# Nanobody mutants against the small subunit of assimilatory nitrite reductase

The target is the small subunit of bacterial assimilatory nitrite reductase [NAD(P)H].

Target sequence: MAEWKSICELDEIPRMGSRVVRSTSGNIAIFRTSGGEVFALRDQCPHKGGPLSQGLVHGNQVTCPLHGWKLRLDTGEAVAPDEGCTRRYPVRIDSGTVFLQL

Starting nanobody, numbered sequentially: EVQVVESGGGLVQPGGSLRLSCAASGFTSSEGLKIMAWYRQAPGNQHERVAIILTGDKIYYRDSVKGRFTISRDNAKNTGYLQMNSLKSEDTAVYYCATAVNDLEVEGNDYNYWGQGTQVTVSS

Folding the sequences together gives this model.
């Protein structure tokens, strides 16, 4: 059953950065862009498993710290010529609180 | 307060060289910088990644600069460098340094810092 879970306050997530949340299926990276949009991906690059949370956020993309692969934050899909995807988690923000659908 | 400051830009003739520096300061972590990257943007164009040093000191370059540009860093000084040789007019842009740094107070948070940019002009 997919339900919305309260995770943290929006202001706890670094703008131009990320916050890691642990789950039973692994770490989830919650990214906040320069424009304030919030995205959540499995904190695992599809290439070799690098922690996306430690990468560089630019526009709607993140660059993996291990091999420099770029992934779209809004879909979890790699940007050509890179390939693959990582799980994207739906995000809802309600009254300053961030919810994820796990 | 973390600060990232670029330097070394300027006006140069085609075929010339410049060395850009990116100094990161104001953090107290013993871990240093995790990623150091150079991006550039010419007027009317999108930001493009020029070079990046990743975790484990793996380095990648944009194809158009391979063989001409060399990225390096000095972790003891938290400083990155971009040596730009054989400059062409198409290299004219504002160059930005970007870094990724672990948050000292909140485990699991990471911040990215970008400098203000330094202008590189290659004039024929």
């Amino acid at each position: 059953m997919a339900e919305w879970k309260s995770i943290c306050e929006l202001d706890e997530i670094p703008r131009m950065g990320s916050r890691v949340v642990r789950s039973t299926s692994g770490n989830i990276a919650i990214f906040r862009t320069s424009g304030g949009e919030v995205f959540a991906l499995r904190d695992q690059c599809p290439h070799k498993g690098g922690p996306l949370s430690q990468g560089l956020v630019h526009g709607n993309q993140v660059t993996c710290p291990l091999h420099g692969w770029k992934l779209r934050l809004d879909t979890g899909e790699a940007v050509a010529p890179d390939e693959g995807c990582t799980r994207r988690y739906p995000v809802r923000i309600d009254s300053g609180t961030v919810f994820l659908q796990l | 307060e973390v600060q990232v400051v670029e330097s070394g830009g300027g006006l140069v003739q085609p075929g010339g060289s410049l060395r850009l520096s990116c100094a990161a300061s104001g953090f107290t972590s013993s871990e240093g910088l995790k990623i150091m990257a150079w991006y550039r943007q010419a007027p009317g164009n999108q930001h493009e990644r020029v070079a990046i040093i990743l975790t484990g000191d793996k380095i990648y370059y944009r194809d158009s600069v391979k063989g001409r540009f060399t990225i390096s860093r000095d972790n003891a000084k938290n400083t990155g460098y971009l040596q730009m040789n054989s400059l062409k007019s198409e290299d004219t842009a504002v160059y930005y340094c970007a870094t990724a740094v672990n948050d000292l107070e909140v485990e699991g948070n990471d911040y990215n810092y970008w400098g203000q940019g330094t202008q590189v002009t290659v004039s024929s």

All structures, and every verdict on whether an edit strengthens, weakens or maintains binding, are computed rather than measured.

## 1. L54K + G108F

This mutant is predicted to impair binding severely relative to the starting design, which remains the incumbent, the best design so far. Originally, L54 in CDR2 rests against the target's P65–G68 loop, and G108 in CDR3 forms a backbone hydrogen bond with target V20. The mutant cannot be placed reliably. Either the added charge or the added bulk could be responsible.

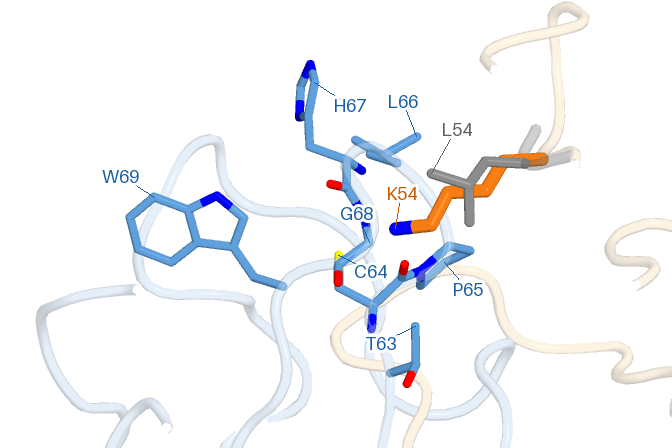
L54K laid onto the earlier pose near target P65–G68, with the old side chain gray, the new one orange and target residues blue. Here and below, any dashes link polar atoms that lie close in one sampled model; the text counts only contacts that most of the models share.

## 2. K58D + T99R + Y111W

Together these edits are expected to hurt binding badly. In the incumbent, binder K58 lies against target H67, binder Y111 covers target P14, and binder T99 grazes target L56. No dependable complex emerges, so the effects of reversing a charge and enlarging two side chains cannot be separated.

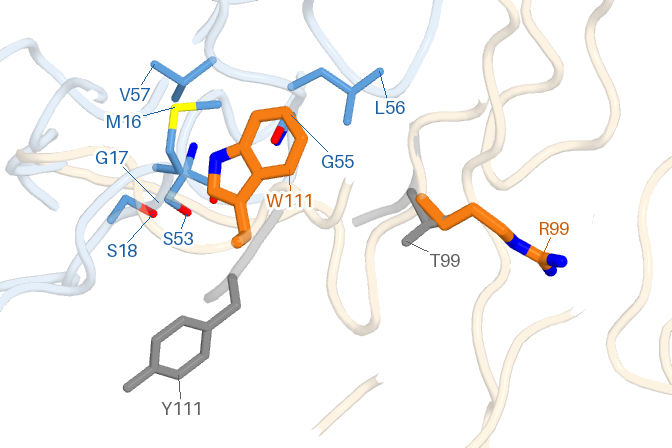
Y111W and T99R laid onto the earlier pose, with target M16–S18 and G55–V57.

## 3. S29F

S29F is predicted to impair binding. This CDR1 serine has no persistent contact with the target, and the mutant's placement is uncertain, so the contacts do not explain the loss.

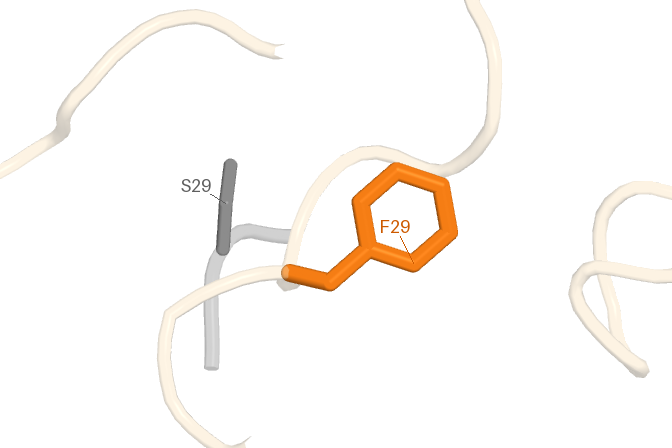
S29F laid onto the earlier pose, with no target residue near enough to draw.

## 4. Y60K + V106I + N109V

The combination is expected to help binding and becomes the incumbent. Where binder Y60 leaned on target H67, K60 hydrogen-bonds to that residue's backbone. Binder V109 gives up the asparagine's hydrogen bonds to target E12 and R19 but still packs against target P14 and R19. Binder residue 106 only brushes R19 in either form, while binder T55 gains packing against target P65. The new hydrogen bond or the compact nonpolar valine may account for the gain, but neither is isolated.

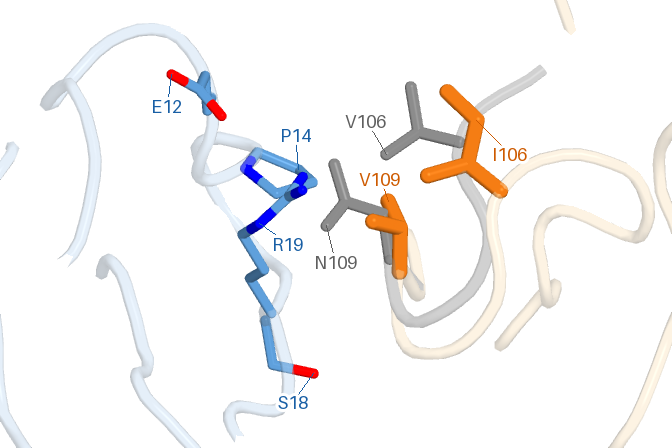
N109V and V106I with target E12, P14, S18 and R19.

## 5. K60Y + V109L

This pair is predicted to impair binding greatly. It restores the tyrosine in place of the lysine that bonds to target H67, and lengthens the side chain facing target P14 and R19. The mutant has no trustworthy pose. Because the starting design docks with Y60, leucine may fit poorly at 109, although both edits could contribute.

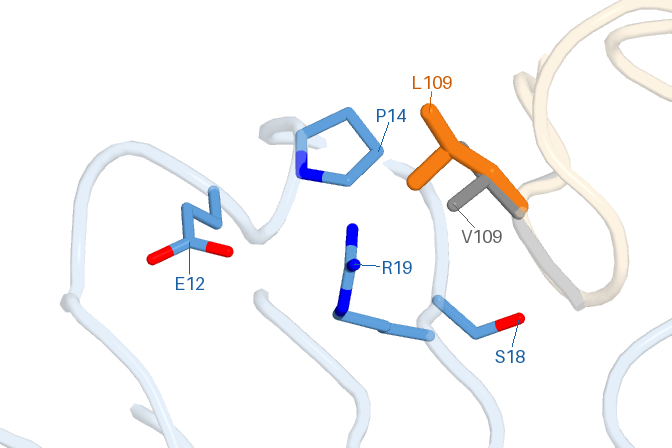
V109L with target E12, P14, S18 and R19.

## 6. I35P + K60I

These edits are expected to hurt considerably. Binder I35 normally nestles against target G55, L56 and P65, but the mutant's position is unresolved. Proline may distort the backbone at this nonpolar contact, and isoleucine cannot donate the side-chain hydrogen bond that lysine offers target H67.

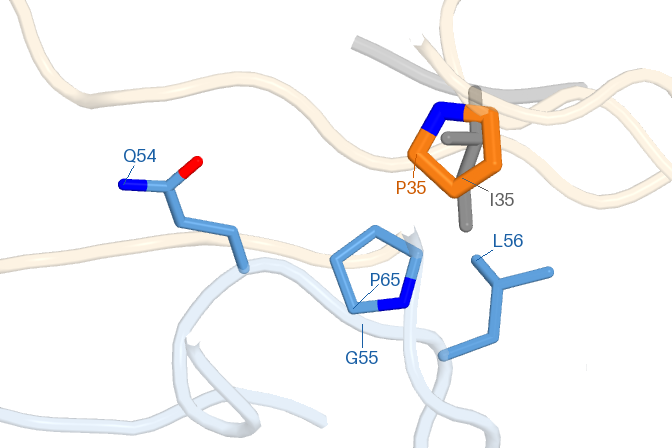
I35P with target Q54, G55, L56 and P65.

## 7. L54H

On its own, L54H is predicted to impair binding sharply. The leucine lies along target P65–G68, whereas the histidine mutant yields no convincing complex. The loop plausibly prefers an aliphatic partner to a polar ring.

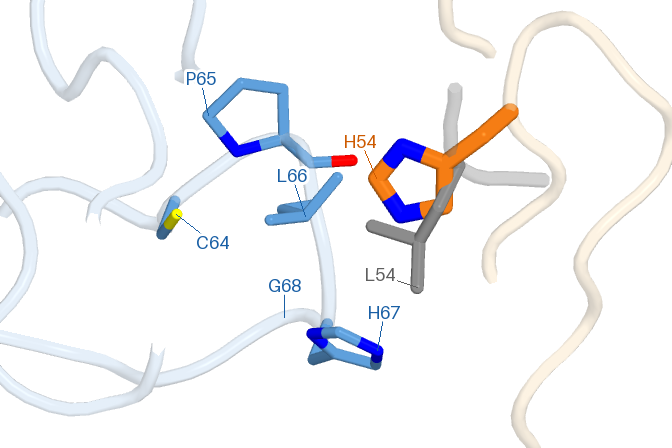
L54H laid onto the earlier pose, with target C64–G68.

## 8. D110T

D110T is predicted to improve binding greatly, and this mutant takes over as the incumbent. Like the aspartate, binder T110 pairs its backbone with that of target S18 and sits against target Q54. Its contact with target S53 changes from packing to a hydrogen bond with the backbone. A likely reason for the gain is that the threonine hydroxyl can donate to a carbonyl, which a charged aspartate side chain cannot.

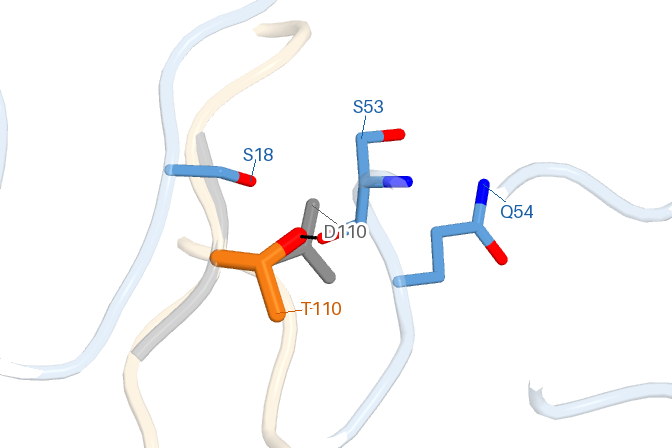
D110T with target S18, S53 and Q54.

## 9. A100L + Y111M

The double mutant is expected to hurt binding substantially. Binder A100 touches target L56, but the larger L100 meets target Q54 and G55 instead. Binder M111 keeps the contact with target P14. Binder N102 and T110 gain hydrogen bonds to Q54, yet T110 stops packing against it, and a salt bridge between binder E107 and target R22 disappears. The added hydrogen bonds apparently do not compensate for the rearranged CDR3 contacts.

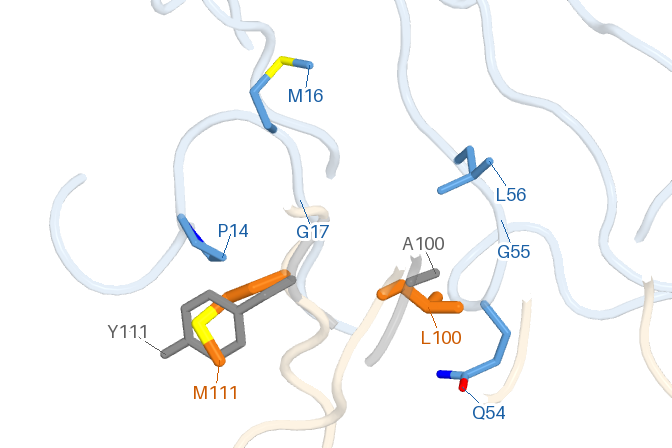
A100L and Y111M with target P14, M16 and Q54–L56.

## 10. T99F

Predicted binding is heavily impaired by T99F. The threonine only skims target L56, and the phenylalanine finds no lasting partner on the target. Binder K58 loses its packing against target H67, and binder E107 its salt bridge to target R22, suggesting that the ring disturbs the binding loops indirectly.

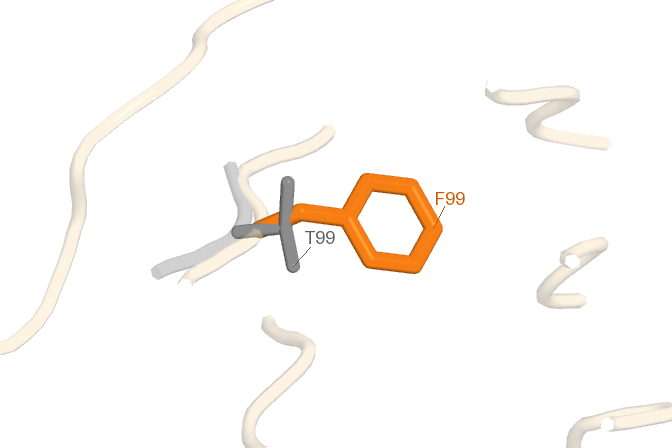
T99F with the old binder laid onto the new pose and no target residue near enough to draw.

## 11. L54F + K58L

This pair is expected to hurt binding severely. Both positions leave the target's P65–G68 loop: binder F54 now meets target E12 and R19, and binder L58 also meets E12. Binder T55 loses its hydrogen bonds to target P65, and the E107 salt bridge to target R22 breaks. CDR2 thus appears to settle on a different patch, so its new contacts come at the expense of the old ones.

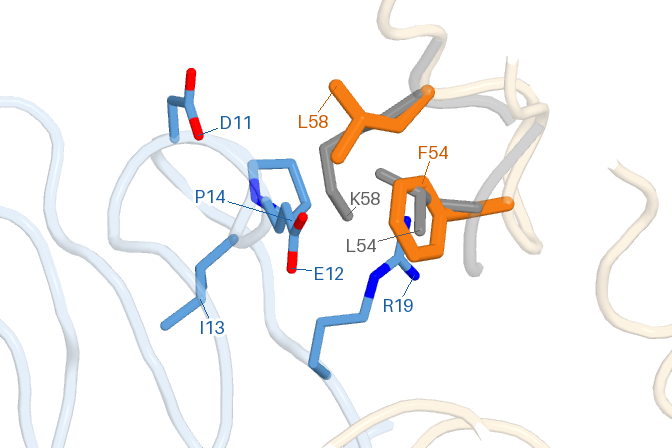
L54F and K58L with the old binder laid onto the new pose, near target D11–P14 and R19.

## 12. S29F + K60Q

Binding is predicted to improve, and both edits pass into the incumbent. Binder Q60 preserves the hydrogen bond to the target H67 backbone, while binder residue 29 still makes no stable contact. Binder Y39 gains packing against target L56, although the salt bridge to target R22 is lost. Since S29F alone was unfavorable in mutant 3, the neutral donor at 60 is the likelier contributor, but that comparison involves a different background.

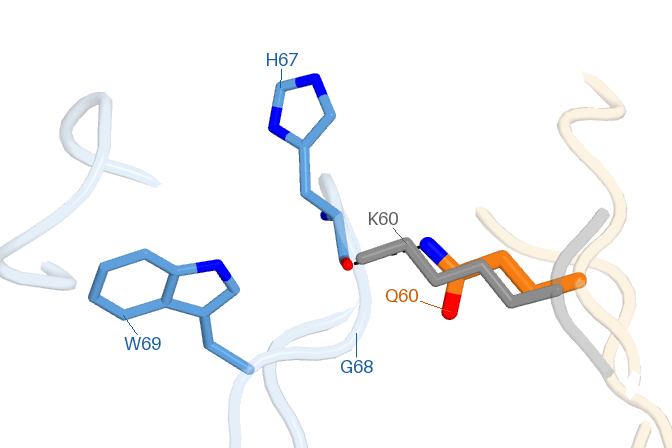
K60Q with target H67, G68 and W69.

## 13. I52L

I52L is expected to leave binding essentially unchanged and is not kept. Both isomers lightly touch target T63, and leucine also brushes target G68. Binder R49 gains a hydrogen bond to T63 without evident benefit. This marginal contact seems to tolerate a conservative exchange.

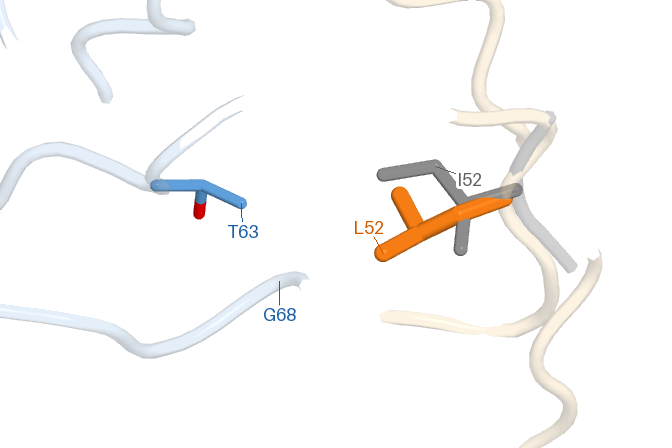
I52L with target T63 and G68.

## 14. K34I + I35A + T110G

The three edits are predicted to impair binding strongly. Binder residue 34 shifts from target Q54 to P65. Binder A35 retains only a faint contact with P65, where isoleucine also reached target G55 and L56, and binder Y39 and A98 lose their packing against L56. Binder G110 keeps the backbone bond to target S18 but no longer engages target S53 or Q54. Both truncations probably cost useful contacts, though their shares are unknown.

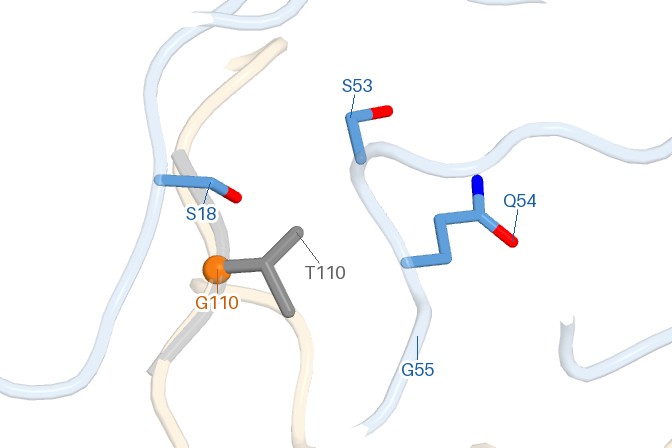
T110G with target S18 and S53–G55.

## 15. N102S

This edit is expected neither to help nor to hurt appreciably, so the incumbent stands. Binder N102 packs against target Q54, which the shorter serine scarcely reaches. That contact therefore seems to contribute little.

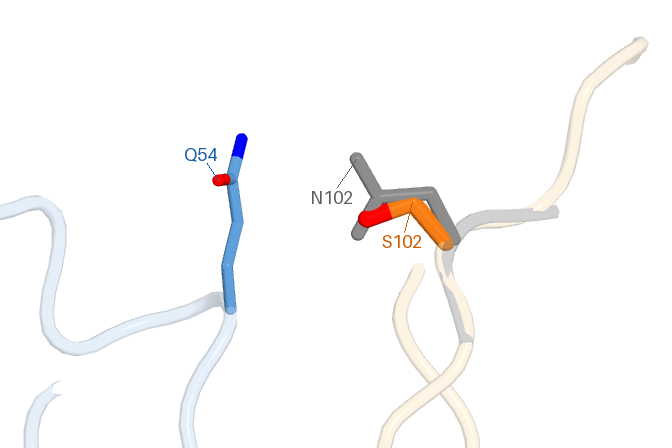
N102S with target Q54.

## 16. L54H + G108I

In combination, these edits are expected to hurt binding greatly. Binder H54 stays against target P65 and H67, trades G68 for L66, and hydrogen-bonds to the P65 backbone. Binder K58 loses its bond to the target L66 backbone, while binder I108 keeps glycine's backbone pairing with target V20. Mutant 7 points to histidine as a liability, although replacing glycine may add to the cost.

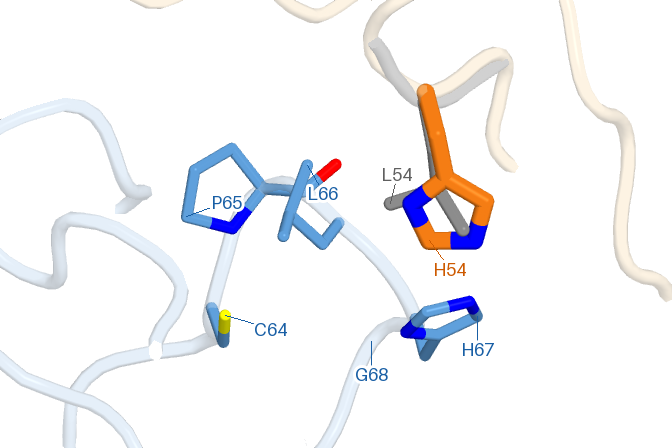
L54H with target C64–G68.

## The final design and what the target favors

The best design is mutant 12, which carries S29F + Y60Q + V106I + N109V + D110T relative to the start. It is predicted to bind far better than the starting nanobody, and its interface is modelled with confidence.

Final sequence: EVQVVESGGGLVQPGGSLRLSCAASGFTFSEGLKIMAWYRQAPGNQHERVAIILTGDKIQYRDSVKGRFTISRDNAKNTGYLQMNSLKSEDTAVYYCATAVNDLEIEGVTYNYWGQGTQVTVSS

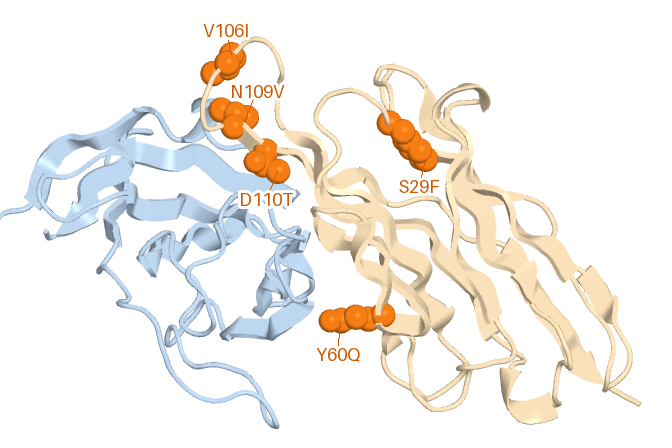
The final complex, with the target pale blue, the binder pale orange and side chains that differ from the start as orange spheres.

The predictions favor a CDR3 that pairs with the target's M16–V20 strand through the backbones of binder G108, T110 and N112. The best-supported side-chain gain is threonine at 110, a small hydrogen-bond donor facing target S53. Binder V109 and Y111 cover target P14, while binder I35, Y39, A98 and A100 supply nonpolar packing around target L56. In the binder's framework, H47 and W114 meet target H58.

At the target's P65–G68 loop, the predictions favor leucine at binder position 54, surrounded by hydrogen bonds to the loop's backbone from binder R49, T55, K58 and Q60. A flexible donor at 60, lysine or glutamine, accompanies two predicted gains. Binder positions 52 and 102 tolerate the modest changes tried.

The predictions argue against charged or aromatic residues at binder position 54 and bulky ones at 99. They also disfavor replacing binder I35, K58, G108 or Y111, enlarging A100 or V109, and removing the T110 side chain, although that evidence comes only from combined edits.